Scientist: The target is 30S ribosomal protein S18 from Streptomyces, or possibly one domain of it: MARRQTTKPLKPRPNPLDTARITYIDYKDTDLLRKFISDRGKIRSRRVTRVTARQQRQLAAAIKNAREMALLPHVGNR

The starting antibody Fv is: VH: QVQLQQSGGGSVKPGGSLKLSCSASGFPVSEYLMSWVRQTPEKRLEWVASMDVKGGTYYPDTVKGRFTISRDTVKNIVYLQMSSLRSEDTAMYYCVRLSLNISYWGQGTTVTVSS VL: DVLLTQTPLSLPVSLGEQASISCRSSQSLVDSNGITYLEWYLQKPGQSPKLLIYKASNRASGVPDRFSGSGSGTDFTLKISRVEAEDLGIYYCFQWLGFIVTFGGGTKLEIK

Structure prediction before any mutation:
């Protein structure tokens, strides 16, 4: 369902991964990964993060790997 | 703000035991890789224990079987139980929250093992 | 077990000179994704160690650009382009390929 766009151009918010020149999303960099995880432990939506769809998939994979390697806690267990 | 406050050091004879404590504030110890690192009188740094977020424990061969890392997630404290202590275990012991880009170190606790 | 060998053990310098410290690893520090987990720490007198360089060449936040790390595989170098008085202390290399970590023996940077 299409939504009407505003008549004013919106200044795009910077992509935080591109700004930091991060091309590889490292599962050991849990300080980075935690910036993309909500208080409830879910990956933040792309509306909030402003990352590309490819970067979002890379973040999800790195977060899953970090949890499997016991570097990040699993969802919902705080 | 992240802080690591250590206690429990002291002097002990060879063969003795000590338990070091590391009280964490600003974060839950169960959500981070927590480690113990010691600095010998010769200023060498030696890793001696880690605990991952699932409670898995890791030790170098030099202390394996003698040292045990544990935690109390209610009190938010990480421990290092040291047994069968030797003179070469004399060091300043640091509690560390290891991270790839940033690490937080406690203030250090001195352990002296001498007759 | 990964052994890190630092040279030299003591490095006297004059202020403003370049300093170069070597760290050699007994095994490759590159993981299956091609990432090198070699770090450099500085311990100033009376302080706990502080991170300078991670992943062999990335400066940690707040570290001046006169510090640079290089190398790959098993041979690594830390360079300080112009030594300042605040740079004095003991430098350690550190490997974090797995959960078993090791430090180099340390290099004391001191005034000639």
């Amino acid at each position: 369902m299409a939504r009407r766009q505003t008549t004013k151009p919106l200044k795009p918010r910077p992509n935080p991964l591109d700004t930091a020149r991060i091309t590889y999303i490292d599962y050991k960099d849990t300080d980075l990964l935690r910036k993309f995880i909500s208080d409830r432990g879910k990956i933040r939506s792309r509306r909030v993060t402003r990352v590309t769809a490819r970067q979002q998939r890379q973040l999800a994979a790195a977060i899953k790997n970090a949890r499997e390697m016991a570097l990040l806690p699993h969802v919902g267990n705080r | 703000q992240v802080q690591l406050q250590q206690s429990g050091g002291g002097s002990v004879k060879p063969g003795g035991s000590l338990k070091l404590s590391c009280s964490a504030s600003g974060f839950p110890v169960s959500e981070y890789l927590m480690s113990w690192v010691r600095q010998t009188p010769e200023k060498r740094l030696e890793w001696v224990a880690s605990m991952d977020v699932k409670g898995g424990t890791y030790y170098p061969d030099t202390v394996k079987g003698r040292f045990t890392i544990s935690r109390d997630t209610v009190k938010n404290i990480v421990y290092l139980q040291m047994s069968s202590l030797r003179s070469e275990d004399t060091a300043m012991y640091y509690c560390v929250r290891l991270s790839l880009n940033i690490s937080y170190w406690g203030q250090g606790t001195t352990v002296t093992v001498s007759s | 077990d990964v052994l890190l060998t630092q040279t030299p053990l003591s490095l006297p310098v004059s202020l403003g000179e370049q300093a170069s410290i070597s760290c050699r690893s007994s095994q490759s520090l590159v993981d299956s994704n091609g990432i090198t987990y070699l770090e450099w720490y500085l311990q100033k007198p009376g302080q706990s160690p502080k991170l300078l360089i991670y992943k062999a060449s990335n400066r940690a936040s707040g570290v001046p650009d006169r510090f640079s790390g290089s190398g790959s595989g098993t041979d690594f170098t830390l360079k300080i382009s112009r030594v300042e008085a605040e740079d004095l202390g003991i430098y350690y290399c550190f490997q974090w390929l797995g959960f078993i970590v090791t430090f180099g023996g340390g290099t004391k940077l001191e005034i000639k």

Where does it sit?

Colleague: The site combines target loop residues Y24, D26 to D29 and A70 to H74 with helical residues D31, R34, R67 and M69. Numbering runs sequentially along each chain, not by an antibody scheme. All structures here, and all verdicts on whether binding rises, falls or holds, come from computation rather than measurement.

Scientist: What does VL Y37P do?

Colleague: Y37, in CDR-L1, hydrogen-bonds to target D26 and lies against D26 and K28. Binding is expected to stay about the same, so the starting design remains the current lead. Proline only grazes K28, and VL L97 loses its backbone bond to that residue. However, VH L100 gains one, and VL W96 settles against target K28 and L71, which may compensate.

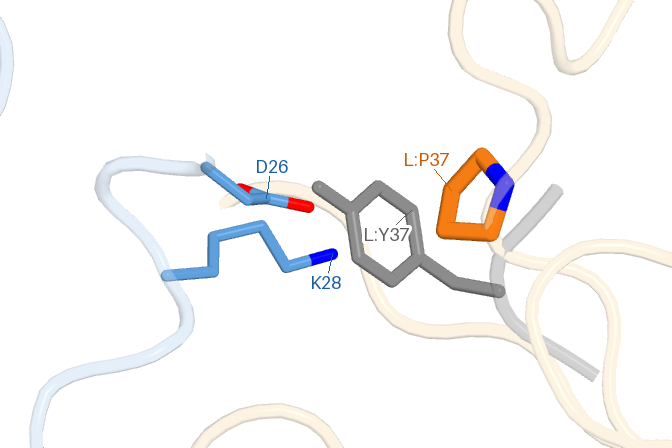
VL Y37P beside target D26 and K28, with the old side chain gray, the new one orange and target residues blue. Throughout, dashed lines are the polar contacts of just the one model drawn; the text follows the consensus of the predictions, so the two can differ.

Scientist: How about VH Y32L together with VH L100V?

Colleague: Y32, in CDR-H1, rests on target R34, and L100, in CDR-H3, on target K28 and D29. The pair is expected to hurt and is dropped. No reliable pose emerges. Both side chains get smaller and may no longer reach their partners, but the blame cannot be divided.

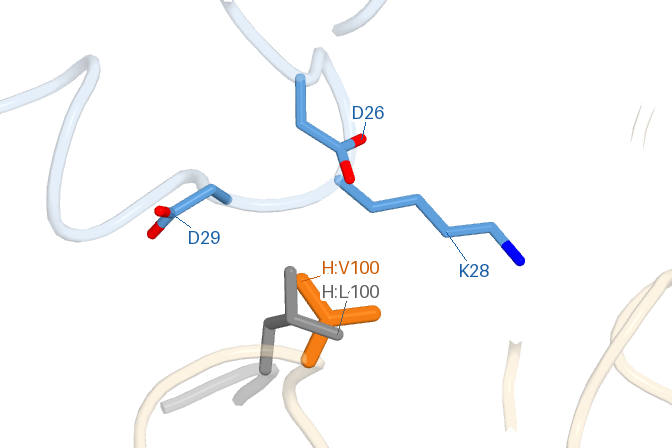
VH L100V, laid onto the earlier design's pose, near target D26, K28 and D29.

Scientist: And VH S99E?

Colleague: This CDR-H3 serine hydrogen-bonds to target D31. The design is expected to be a weaker binder than the current lead. Its placement is uncertain, but a glutamate would plausibly be repelled by the aspartate that the small, neutral serine pairs with.

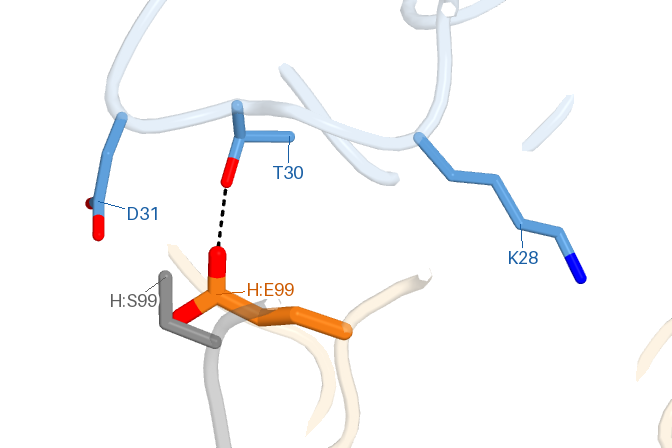
VH S99E with target K28, T30 and D31.

Scientist: What about VH I102T, in the same loop?

Colleague: I102 only brushes target D31. The mutation is expected to help, and it enters the current lead. Threonine touches D31 just as lightly, so contacts don't explain the gain. A smaller, polar side chain may simply suit this charged neighborhood.

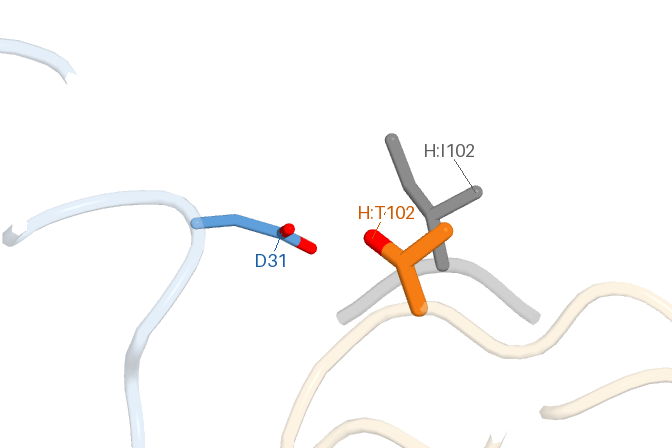
VH I102T next to target D31.

Scientist: What happens with VH K54H?

Colleague: In the current lead, this CDR-H2 lysine leans on target A70. Histidine is expected to hurt, so lysine stays. The ring lies against target A70 and H74 and hydrogen-bonds to H74 and the backbone of R67. Those added contacts leave the loss unexplained.

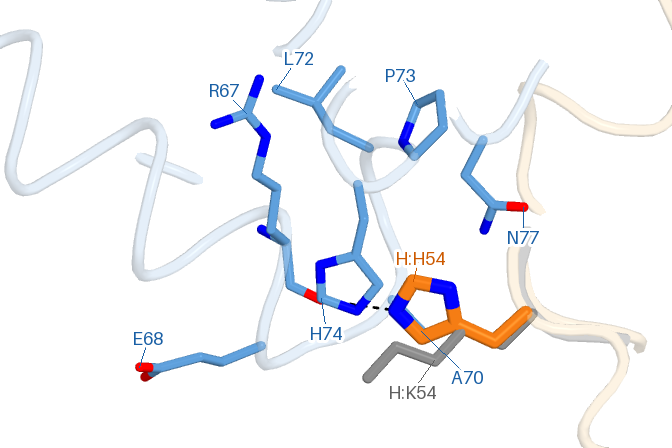
VH K54H among target R67, A70, L72, P73 and H74.

Scientist: And its neighbor, VH D52I?

Colleague: D52 also sits against target A70. Here a much weaker binder is expected, and the mutation is discarded. There is no dependable pose to inspect. Although isoleucine might seem a good partner for alanine, its branched bulk may not fit, or the aspartate may help hold CDR-H2 in shape.

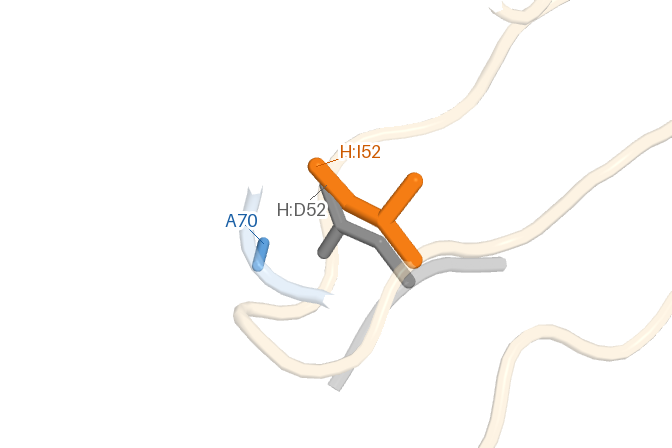
VH D52I beside target A70.

Scientist: How does VL N33F fare?

Colleague: N33, in CDR-L1, makes a hydrogen bond to target Y24. Phenylalanine is expected to hurt badly, leaving the current lead unchanged. The complex cannot be modelled with confidence. The ring has no way to keep that bond and may be too large for the space.

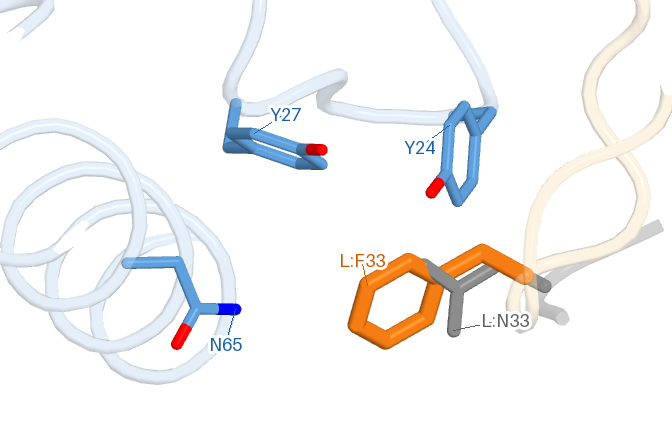
VL N33F near target Y24, Y27 and N65.

Scientist: What about VL F99A?

Colleague: This CDR-L3 phenylalanine presses against target M69. The alanine design is expected to be a stronger binder and becomes the current lead. Alanine has no lasting contact with the target, so no new interaction accounts for this. Perhaps removing the ring lets the surrounding loops settle more comfortably.

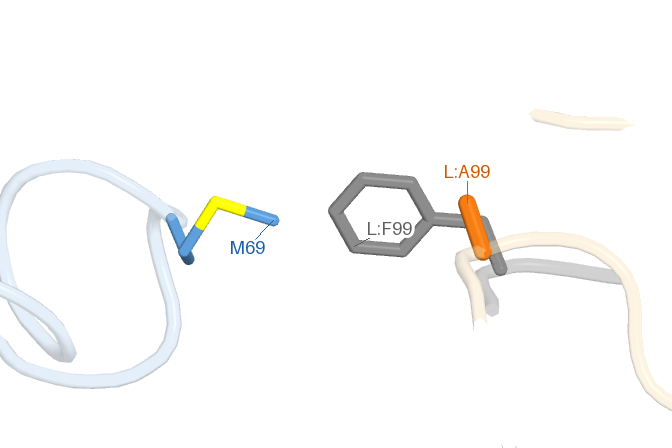
VL F99A with target M69.

Scientist: Staying in CDR-L3, what does VL L97N do?

Colleague: L97 hydrogen-bonds to target K28 through its backbone. Asparagine is expected to help and is carried forward. It only skims target Y27, K28 and M69, but contacts shift elsewhere. VH Y32 now touches and hydrogen-bonds to target D31, and VL Y37 meets target Y27. Meanwhile VH E31 leaves target P73, and VH N101 loses a bond to target D29. The benefit probably comes from this overall reseating.

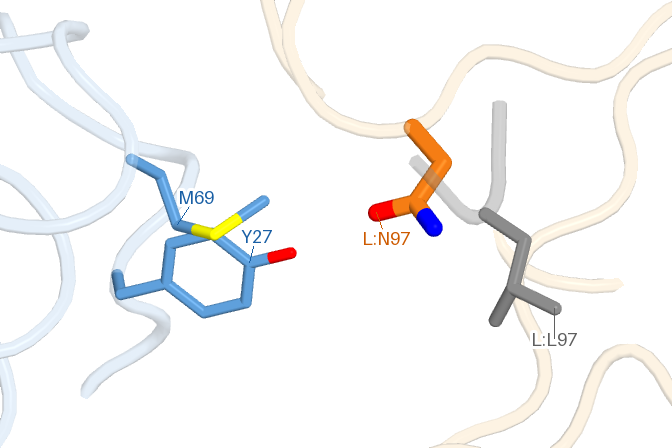
VL L97N, with the old binder laid onto the new pose, near target Y27 and M69.

Scientist: And VH V53P?

Colleague: V53, in CDR-H2, forms a backbone-to-backbone hydrogen bond with target A70 and nestles against A70, L71, L72 and P73. Proline is expected to hurt severely, so valine is kept. Only the L71 contact survives, and neighboring VH K54 loses its packing on target A70 and its bonds to R67 and H74. Proline lacks a backbone NH and restricts the chain, which likely disrupts the close fit of the loop.

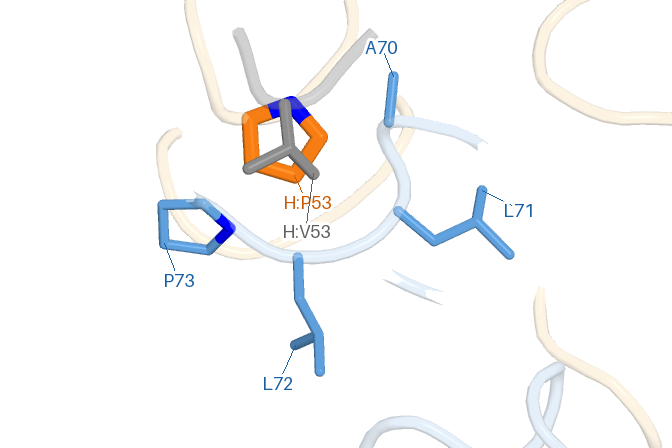
VH V53P against target A70, L71, L72 and P73.

Scientist: What if the mutation is VH V53Y?

Colleague: It replaces the same valine, with its backbone bond and its contacts from target A70 to P73. This design is expected to be a far weaker binder and is set aside. No trustworthy pose is found. Tyrosine can keep an ordinary backbone, but is probably too big. Together, the two variants suggest that both backbone geometry and compact size matter here.

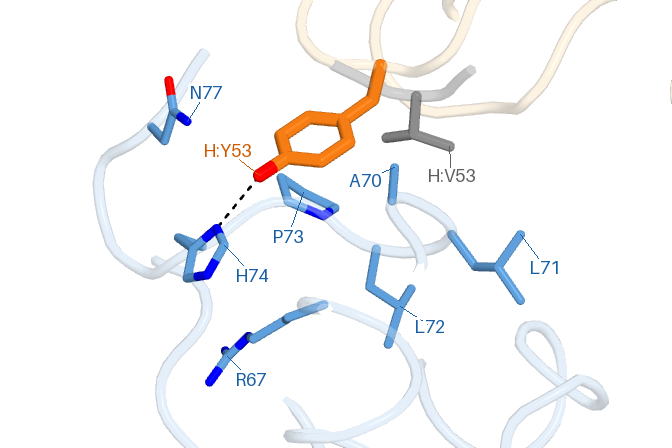
VH V53Y surrounded by target R67, A70, L71, L72, P73 and H74.

Scientist: How about VH Y32T?

Colleague: In the current lead, Y32 touches and hydrogen-bonds to both target D31 and R34. Threonine is expected to hurt, and tyrosine stays. The shorter side chain hardly reaches R34, and VH R97 ends up near that arginine, positive against positive. Other contacts are traded too, including the loss of VH K54's bond to target R67. Tyrosine's reach and hydroxyl seem to matter, which would also fit the earlier design containing Y32L.

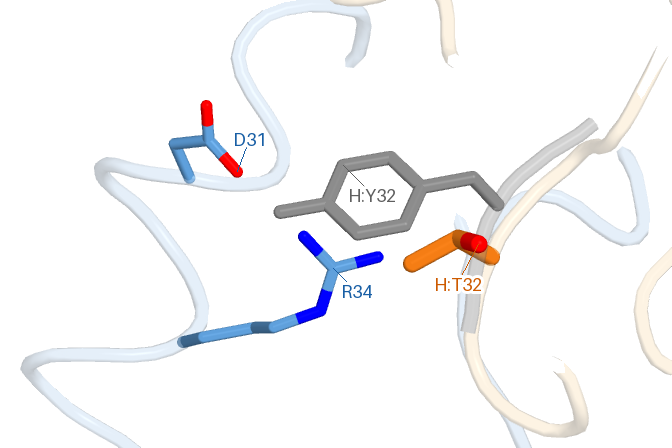
VH Y32T with target D31 and R34.

Scientist: And VL G98T?

Colleague: This CDR-L3 glycine makes only glancing contact with target M69. A weaker binder is expected, so the current lead stands. Threonine does pack against M69, and VH S99 and N101 gain bonds to target D31 and D29. But VH Y32 loses its bonds to target D31 and R34. Adding bulk beside M69 may push the antibody into a less favorable position, and the loop may also need glycine's flexibility.

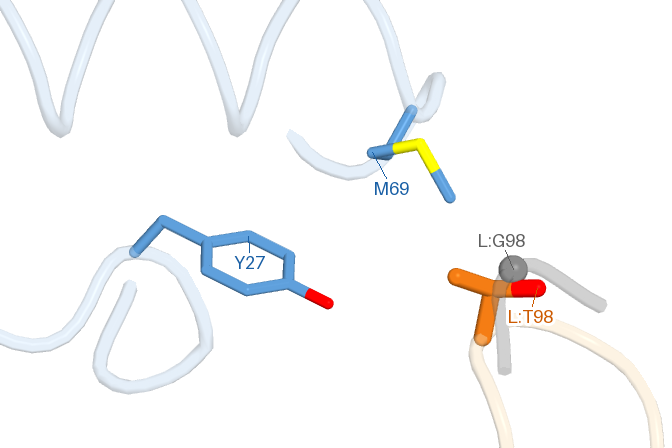
VL G98T near target Y27 and M69.

Scientist: What does VH L100Y do?

Colleague: L100 now lies across target D26, K28 and D29. Tyrosine is expected to make little difference, and leucine is retained. The ring covers the same residues, suggesting that there is room for a larger side chain but no reward for it.

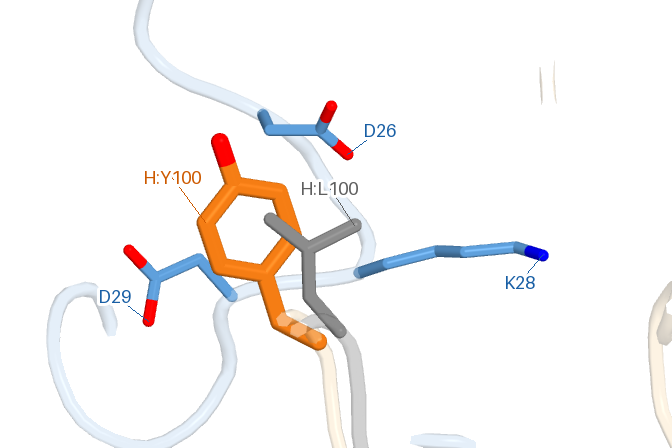
VH L100Y over target D26, K28 and D29.

Scientist: And VL N33D?

Colleague: In the current lead, N33 has only a faint contact with target Y24. Aspartate is expected to hurt greatly and is not adopted. It hydrogen-bonds to Y24 and packs against Y24 and Y27, while VL D31 also engages target Y27. However, the new negative charge sits close to target D26, and VH Y32 loses its bond to target R34. Repulsion plausibly outweighs the added contacts. Considering N33F as well, this position seems to prefer something small and uncharged.

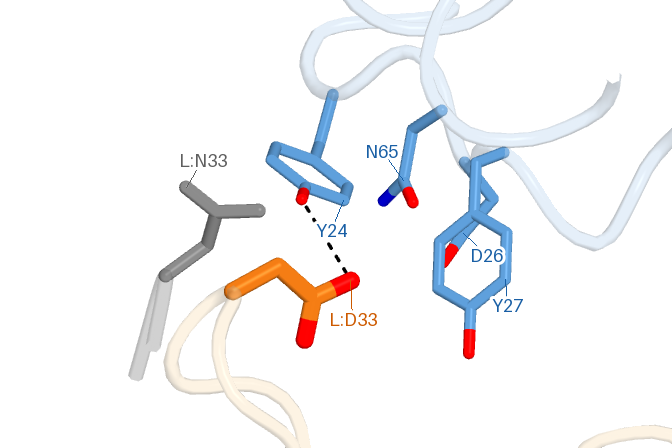
VL N33D among target Y24, D26, Y27 and N65.

Scientist: What about VH K54H combined with VH Y58H?

Colleague: K54 now rests on target A70 and H74 and hydrogen-bonds to H74 and the backbone of R67. Y58, also in CDR-H2, has no persistent target contact. Together the mutations are expected to help, and both join the current lead. H54 keeps the packing and the R67 bond, and exchanges the H74 bond for one to the backbone of target L72. H58 makes no lasting contact either. K54H alone was expected to hurt an earlier lead, so the difference could lie in Y58H, in the intervening VL mutations, or in the combination. Neither histidine can take the credit alone.

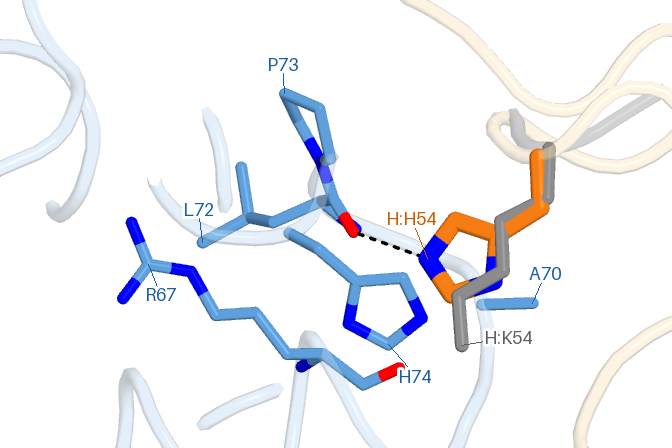
VH K54H with target R67, A70, L72, P73 and H74.

Scientist: Which design comes out best overall?

Colleague: That one, carrying VH K54H, Y58H and I102T with VL L97N and F99A. It is expected to be a much stronger binder than the starting design, and its interface is modelled with confidence. Its sequence is: VH: QVQLQQSGGGSVKPGGSLKLSCSASGFPVSEYLMSWVRQTPEKRLEWVASMDVHGGTHYPDTVKGRFTISRDTVKNIVYLQMSSLRSEDTAMYYCVRLSLNTSYWGQGTTVTVSS VL: DVLLTQTPLSLPVSLGEQASISCRSSQSLVDSNGITYLEWYLQKPGQSPKLLIYKASNRASGVPDRFSGSGSGTDFTLKISRVEAEDLGIYYCFQWNGAIVTFGGGTKLEIK

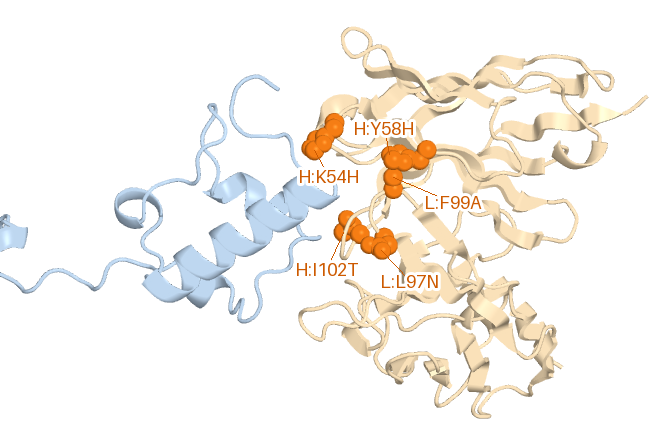
The whole final complex, with the target pale blue, the binder pale orange and side chains that differ from the start shown as orange spheres.

Scientist: So what does this target want from a binder?

Colleague: At target A70 to P73, the predictions favor a close-fitting CDR-H2, with a compact hydrophobic valine at VH 53 pairing backbone to backbone with A70 and an aspartate at VH 52. Histidine at VH 54 is supported only alongside the other mutations. At target D31 and R34, they favor a long, hydrogen-bonding tyrosine at VH 32, with small polar residues at VH 99 and 102.

Around target D26 to D29, VH 100 accepts leucine or tyrosine. VL K55 forms a salt bridge with D26 and VL W96 contacts K28 and L71, though neither was varied, while VL Y37 appears replaceable. Near target M69, the predictions favor a trim CDR-L3, with asparagine, glycine and alanine at VL 97 to 99.

They disfavor acidic side chains at VL 33 and VH 99, which face target aspartates, as well as large rings at VL 33 or VH 53 and proline at VH 53. Extra contacts alone are a poor guide to predicted binding, since they can bring a charge clash or displace contacts elsewhere.